# Antibody mutations against a Spiribacter DUF4325 protein

The target is a DUF4325 domain-containing protein from Spiribacter.

Target sequence: MTSAIKPEGSDLASRATGAALRESIEQSARDDGLATVDLSGVQTLAESFADEAFGVLALRHGVDWVVEHVEFHGASEAVLTTIARVIDRRYPVEVA

Starting antibody Fv, with heavy chain (HC) and light chain (LC) each numbered sequentially: VH: DVQLQESGPSLVKPSQTLSLTCSVTGDSPRLLVLSWIRKFPGNRLEYMGYVHFIGSTYYNPSLKSRISITRDTSKNQYYLDLNSVTTEDTATYYCANTLMGYWGQGTLVTVSA VL: DIVLTQSPATLSVTPGNSVSLSCRASQSVGSNLHWYQQKSHESPRLLIKFASTLQSGIPSRFSGSGSGTDFTLSINSVETEDFGMYFCQQGVTPQSTFGGGTKLEIK

Predicted structure:
Amino acid sequence: MTSAIKPEGSDLASRATGAALRESIEQSARDDGLATVDLSGVQTLAESFADEAFGVLALRHGVDWVVEHVEFHGASEAVLTTIARVIDRRYPVEVA
Amino acid sequence: DVQLQESGPSLVKPSQTLSLTCSVTGDSPRLLVLSWIRKFPGNRLEYMGYVHFIGSTYYNPSLKSRISITRDTSKNQYYLDLNSVTTEDTATYYCANTLMGYWGQGTLVTVSA
Amino acid sequence: DIVLTQSPATLSVTPGNSVSLSCRASQSVGSNLHWYQQKSHESPRLLIKFASTLQSGIPSRFSGSGSGTDFTLSINSVETEDFGMYFCQQGVTPQSTFGGGTKLEIK
């Protein structure tokens, strides 16, 4: 059983609201084993927000954990590209 | 730089499944969002859907019961399956990451008895 | 679906002159509107992203403007290699849509 987490607003830019989203995702993953993030209606996603919400999440738990526990619904290609970029920067690896 | 290349049959009979492969080479991001777009005779472009690195997909509602977009990350390949084709599915099919400006060359698929 | 209406359908121009191509959206897309050129037997080529940002490698004679529902692609001093089809695309929704295109041809 999962409830979608829907961030408020179409233009997501604040690190504070990014951190709040991260905490909601962590709570859902603890409670339900899965966090569903509804990004329908989001027109812009600043890299600062995306990094705080999803990049830090990948840093704390690993990229594999994010893949296993987080689903993104309703997102545009641009929003998904930003999310992918901030997560990719958090791979714990050699830049080679 | 990233190169995209579509491959698959150029002729498919009505009622069959159209299956295409997009191969990605070059310095591609591991987390590429990959879209399929088709261009009909008469220059109309239609966005078919995408697949994202974590398995999320989106399908155009006009195709929803007939389309599947998948990927094999170990091969850097992405797949389009379109079931139950008709002559109206005749088009040039492209794989793309549109925001980065990466497009394959396109492959013409003709659906004909 | 968000409908994008491009006008004119065909635009004939003598090289050296300037032109403007229109794209109108059925509802606001903010600035999430992109422009492509497609020549015969080629893949679409991204020219302008997010209404006004020139893609790397595209000549500066191309420019874009607009927001909301009304968008314009401008080509200053058209060159012979510019003839072909031009499409707009909205990317604000996961169901991305394209305009019907404007054919730019030699007069």

All structures and effects on binding described here are computed predictions, not laboratory measurements.

## LC Asn32Tyr

LC Asn32, in CDR-L1, only grazes target Gln43. Does the tyrosine mutant gain or lose affinity?

Result: It is predicted to lose affinity. No reliable binding pose emerges, so it is unclear whether the larger ring crowds the interface.

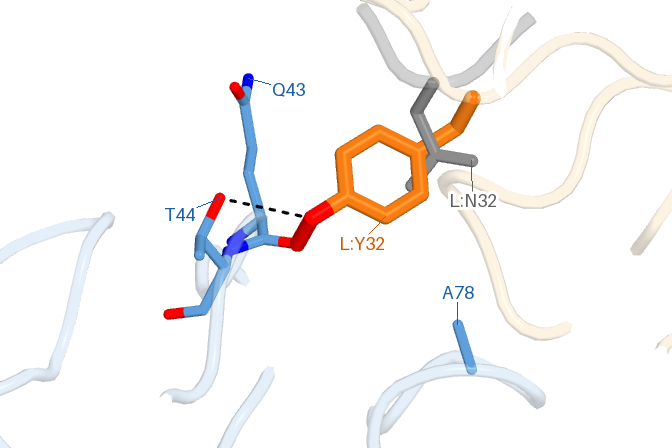
LC Asn32Tyr near target Gln43, Thr44 and Ala78, with the old side chain gray, the new one orange and target residues blue. Dashes in these pictures mark polar contacts in a single prediction; the discussion ignores those that don't recur across predictions.

## HC Tyr50Arg

HC Tyr50, in CDR-H2, hydrogen-bonds to the backbone of target Ala75 and rests against target Leu80. Is arginine likely to harm binding?

Result: Yes, it is predicted to be harmful. The mutant cannot be placed on the target with confidence. A flexible, charged side chain is probably a poor substitute for a ring lying against leucine.

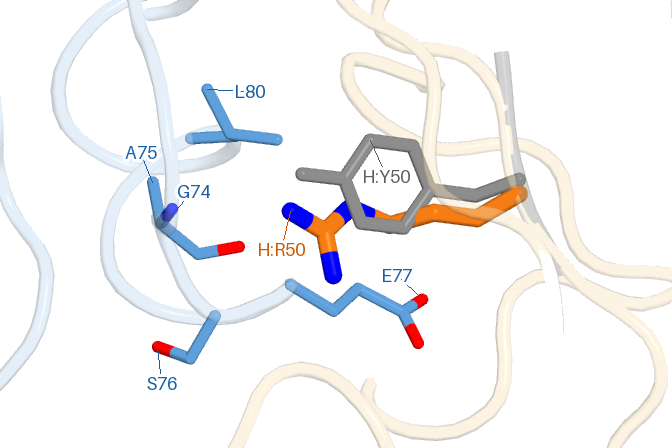
HC Tyr50Arg, overlaid on the parent's pose, near target Ala75, Glu77 and Leu80.

## HC His52Arg

HC His52, in CDR-H2, lies against target Leu80 and hydrogen-bonds to its backbone. How would arginine change engagement with the target?

Result: It weakens predicted engagement and leaves the pose uncertain. Arginine may be too long for this space, or its positive charge may be unwelcome.

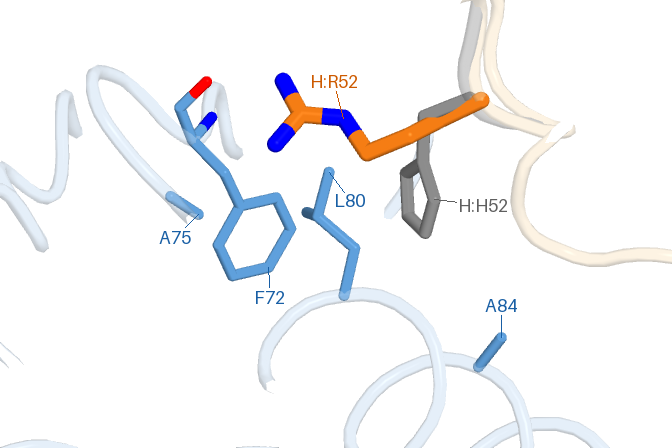
HC His52Arg, overlaid on the parent's pose, near target Phe72, Ala75, Leu80 and Ala84.

## LC Pro94His

LC Pro94, in CDR-L3, sits against Gly74 and Ala75 in a target loop. What does histidine do to binding?

Result: It erodes predicted binding, and no dependable pose is found. Proline's compact ring may both fit the target loop and hold CDR-L3 in shape.

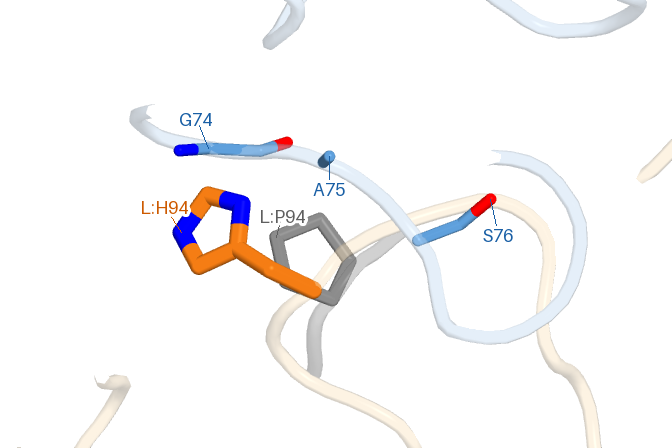
LC Pro94His beside target Gly74, Ala75 and Ser76.

## HC Tyr50Trp

HC Tyr50 pairs a hydrogen bond to the target's Ala75 backbone with packing against target Leu80. Does tryptophan gain or lose affinity here?

Result: Predicted affinity falls, with no well-defined complex. Since arginine also fares worse, the site seems to favor tyrosine's particular combination of ring size and hydroxyl group.

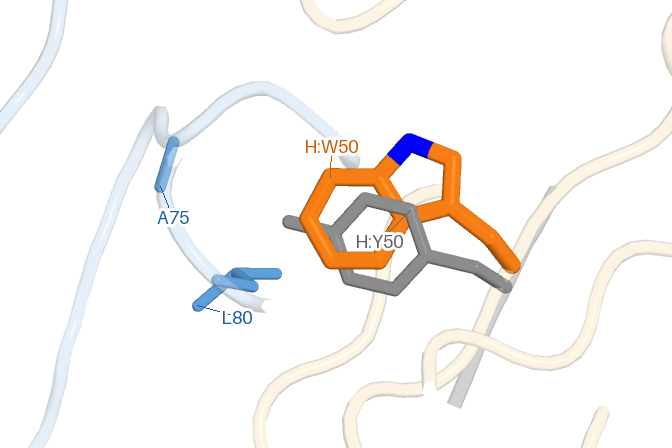
HC Tyr50Trp, overlaid on the parent's pose, near target Ala75 and Leu80.

## HC Ser35Thr

HC Ser35, in CDR-H1, hydrogen-bonds to target Glu77. Is threonine likely to be harmful?

Result: No, it is predicted to be about neutral, and the parent sequence keeps serine. Threonine only brushes Glu77, but framework residue HC Tyr47 gains a hydrogen bond to that glutamate and HC His52 meets target Ala84. These gains may offset the lost bond.

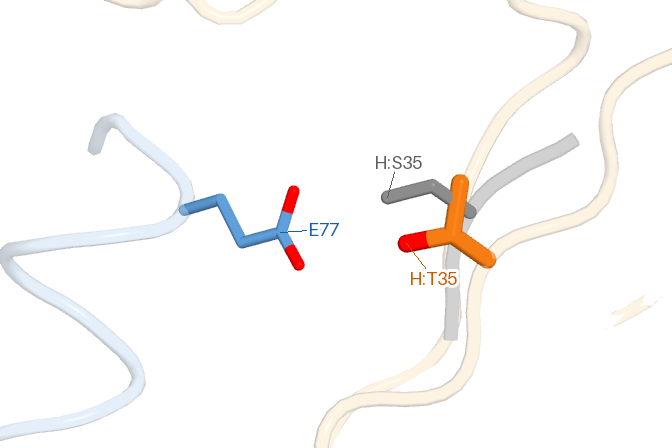
HC Ser35Thr beside target Glu77.

## HC Thr98Ala

HC Thr98, in CDR-H3, hydrogen-bonds to target Glu77 through both its backbone and its side chain. How would alanine change engagement?

Result: Modelled engagement weakens, and the pose is unreliable. Alanine lacks the hydroxyl, which probably leaves the target's carboxylate short of a hydrogen-bond donor.

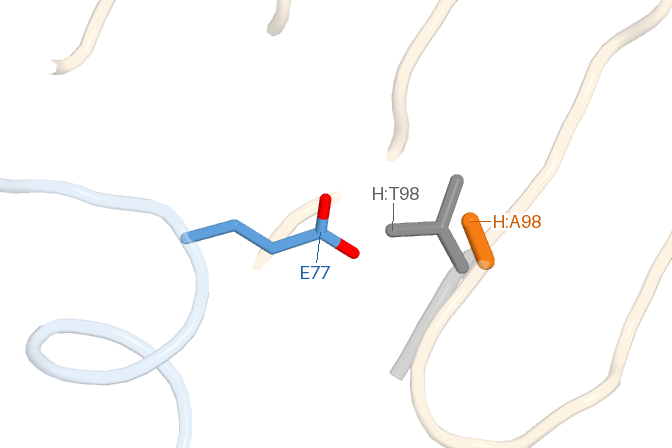
HC Thr98Ala, overlaid on the parent's pose, beside target Glu77.

## LC Pro94Ile

LC Pro94 nestles against target Gly74 and Ala75. Briefly, how does isoleucine change binding?

Result: It erodes computed binding, with no convincing placement on the target. Neither polar histidine nor nonpolar isoleucine replaces proline, suggesting that shape or backbone restraint matters more than hydrophobicity.

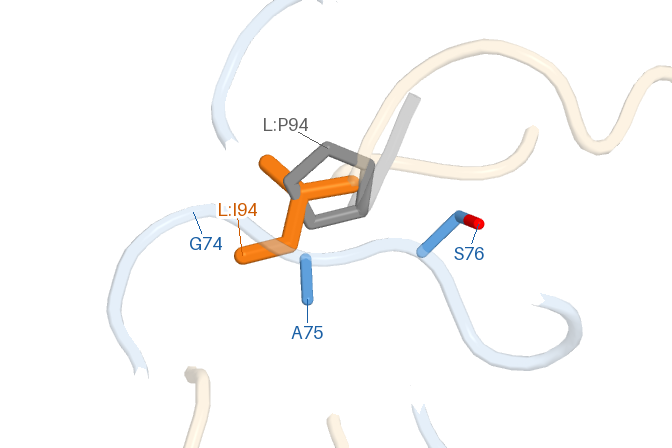
LC Pro94Ile, overlaid on the parent's pose, near target Gly74, Ala75 and Ser76.

## HC Ile54Thr

HC Ile54, in CDR-H2, contacts Phe72 on a target strand. Does the threonine mutant gain or lose affinity?

Result: It gains a great deal of predicted affinity and becomes the parent sequence. Threonine still touches Phe72, and HC Phe53 trades target Val67 for Phe72. Hydrogen bonds appear between the HC Arg30 backbone and target Asp88, and between HC Tyr47 and target Glu77, while HC Ser56 loses its bond to the Phe72 backbone. The benefit may come from the surrounding interface settling differently.

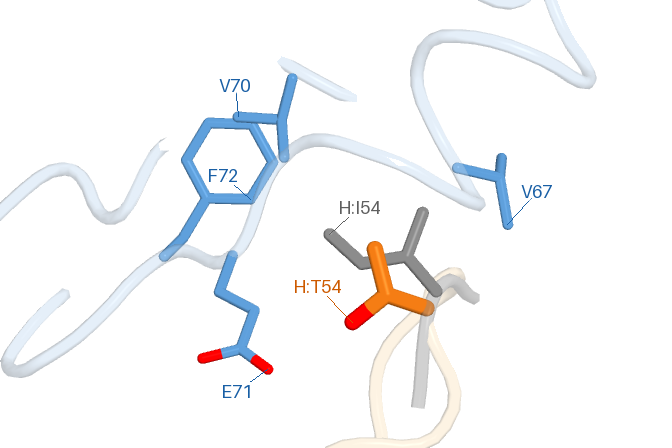
HC Ile54Thr near target Val67, Val70, Glu71 and Phe72.

## HC Met100Arg

In the new parent sequence, HC Met100 of CDR-H3 leans on Thr81 in a target helix. Is arginine likely to harm binding?

Result: Yes, it is predicted to be very harmful. No trustworthy pose remains, possibly because a charged group is costly to bury where neutral methionine fits.

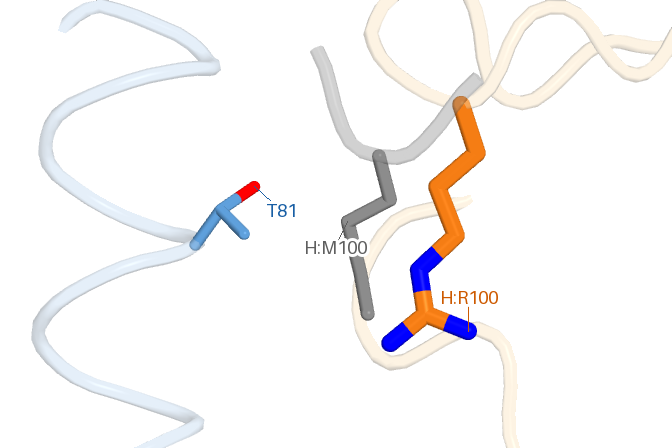
HC Met100Arg beside target Thr81.

## HC Asn97Asp

HC Asn97, in CDR-H3, hydrogen-bonds to target Thr81. How would aspartate change engagement?

Result: It greatly strengthens predicted engagement and is carried forward. Aspartate itself only skims Thr81. HC His52 now packs against target Phe72 and bonds to its backbone, while HC Tyr47 switches from bonding with target Glu77 to packing against it. The HC Arg30 backbone bond to target Asp88 disappears, as does the contact between HC Phe53 and target Ile87. These shifts do not clearly explain so large a gain.

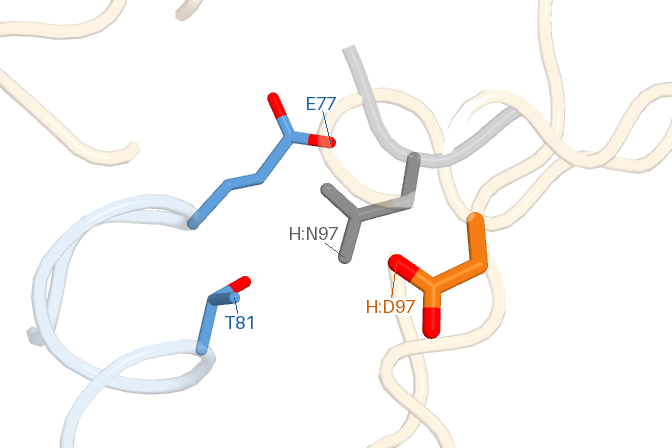
HC Asn97Asp near target Glu77 and Thr81.

## HC Arg30Gly

HC Arg30, in CDR-H1, forms a salt bridge with target Asp88 and lies against target Tyr91. In short, what does glycine do to binding?

Result: It sharply erodes predicted binding. Glycine makes no lasting contact, and HC His52 loses its bond to the target's Phe72 backbone, although HC Tyr47 regains its bond to target Glu77. Losing arginine's reach and charge is the likely cause, and glycine may also loosen the loop.

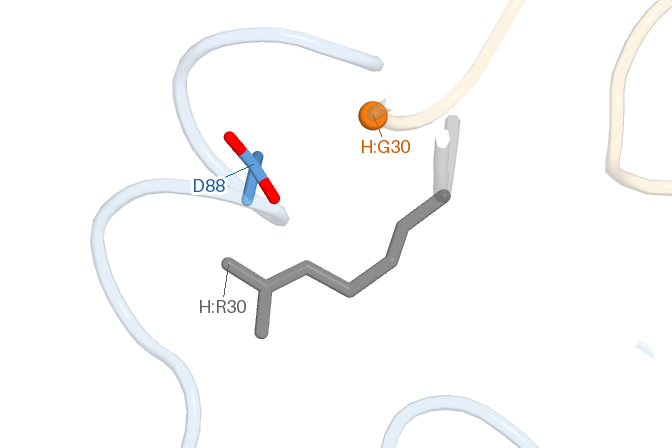
HC Arg30Gly near target Asp88, with the parent overlaid on the mutant's pose.

## HC Phe53Leu

HC Phe53, in CDR-H2, sits in a hydrophobic patch of target Phe72, Leu80, Ile83 and Ala84. Does leucine gain or lose affinity?

Result: Predicted affinity drops steeply. Leucine keeps Ala84 but otherwise meets target Asp88 and Tyr91. HC Leu31 loses target Ala84 and Ile87, and HC Ser56 replaces HC His52 in bonding to the Phe72 backbone. The broad aromatic ring appears to fill the patch in a way leucine cannot.

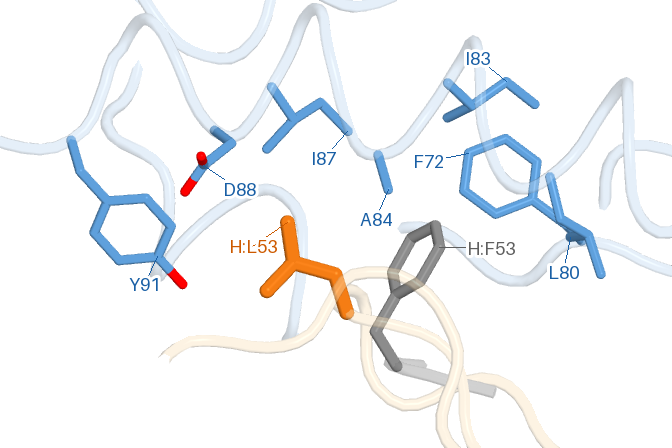
HC Phe53Leu among target Phe72, Leu80, Ile83, Ala84, Asp88 and Tyr91.

## LC Asn32Tyr, revisited

In the current parent sequence, LC Asn32 lightly touches target Gln43 and Ala78. Is tyrosine likely to be harmful in this setting?

Result: Yes, it is again predicted to be harmful. The ring packs against target Thr44 and Ala78, and HC Leu99 reaches target Thr81, but LC Gln89 loses a hydrogen bond to target Glu77. Added packing does not ensure improvement, and the contacts leave the cause unclear.

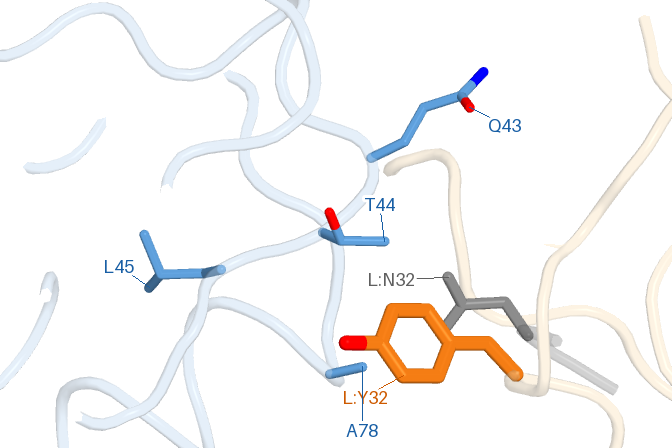
LC Asn32Tyr near target Gln43, Thr44, Leu45 and Ala78.

## HC Thr98Asn

HC Thr98 still hydrogen-bonds to target Glu77. How would asparagine change engagement?

Result: It greatly weakens modelled engagement, leaving no credible pose. Asparagine can donate hydrogen bonds, so this loss and alanine's together suggest that threonine's shape and hydroxyl placement matter.

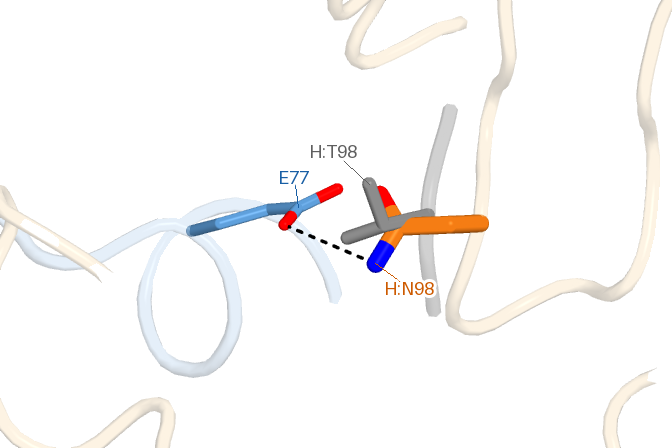
HC Thr98Asn beside target Glu77.

## HC Thr54Leu

HC Thr54 now contacts target Val67, Val70 and Phe72. Put briefly, how does leucine change binding?

Result: It leaves predicted binding about as it is, so threonine stays. Leucine touches the same residues, and HC Ser56 regains its bond to the target's Phe72 backbone. Threonine's earlier advantage over isoleucine is therefore unlikely to reflect polarity or small size alone; isoleucine's particular shape may have fitted poorly.

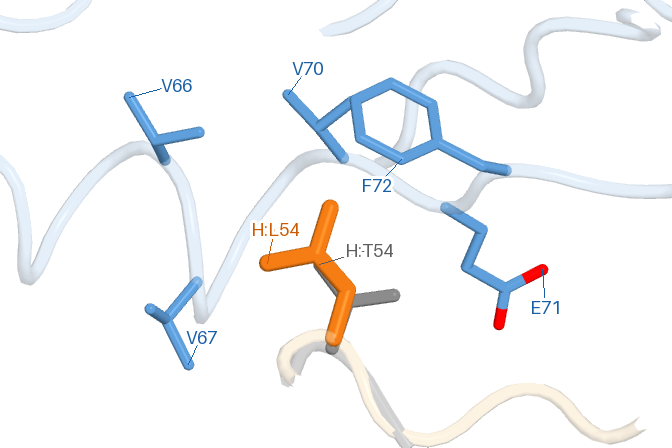
HC Thr54Leu near target Val67, Val70 and Phe72.

## HC His52Asp

HC His52 now touches target Phe72 and Leu80 and hydrogen-bonds to the Phe72 backbone. Does aspartate gain or lose affinity?

Result: It gains predicted affinity and joins the parent sequence. Aspartate keeps only the Leu80 contact, HC Ser56 takes over the bond to Phe72, and LC Gln89 loses its bond to target Glu77. Given arginine's earlier loss, a short or negatively charged side chain may suit this position, though the contacts do not settle why.

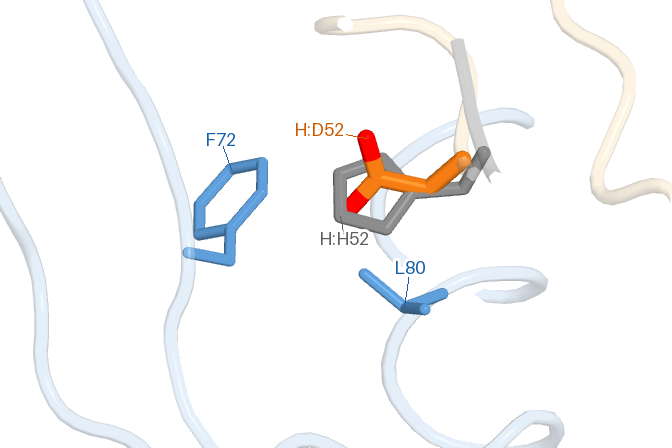
HC His52Asp beside target Phe72 and Leu80.

## The resulting design

The best design carries HC His52Asp + Ile54Thr + Asn97Asp. It is predicted to bind far better than the starting antibody, with a confidently modelled interface.

Final sequence: VH: DVQLQESGPSLVKPSQTLSLTCSVTGDSPRLLVLSWIRKFPGNRLEYMGYVDFTGSTYYNPSLKSRISITRDTSKNQYYLDLNSVTTEDTATYYCADTLMGYWGQGTLVTVSA VL: DIVLTQSPATLSVTPGNSVSLSCRASQSVGSNLHWYQQKSHESPRLLIKFASTLQSGIPSRFSGSGSGTDFTLSINSVETEDFGMYFCQQGVTPQSTFGGGTKLEIK

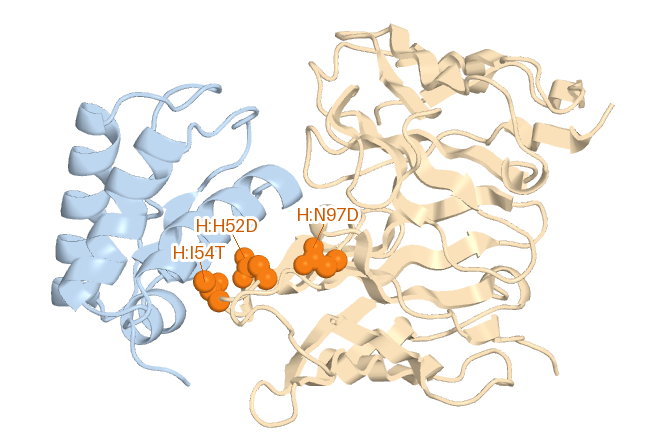
The final complex, with the target pale blue, the antibody pale orange and the mutated side chains as orange spheres.

## What does this target want from a binder?

The predictions favor hydrophobic cover for target Phe72 and the helix bearing Leu80, Ile83 and Ala84. An aromatic ring at HC 53 spans this patch, flanked by HC Leu31 and Val33. Tyrosine at HC 50 adds packing and a hydrogen bond to the target backbone.

They also favor small hydroxyl side chains around target Glu77, namely HC Ser35 and especially HC Thr98. Proline at LC 94 suits the target's Gly74 loop. Arginine is much preferred to glycine at HC 30, although in the final model it packs against target Tyr91 without the earlier salt bridge.

The predicted gains come from positions beside these anchors: aspartate at HC 52 and HC 97, and threonine at HC 54, where leucine does about as well. The predictions argue against arginine at HC 50, 52 or 100, tryptophan at HC 50, tyrosine at LC 32, and giving up HC Phe53, HC Thr98 or LC Pro94.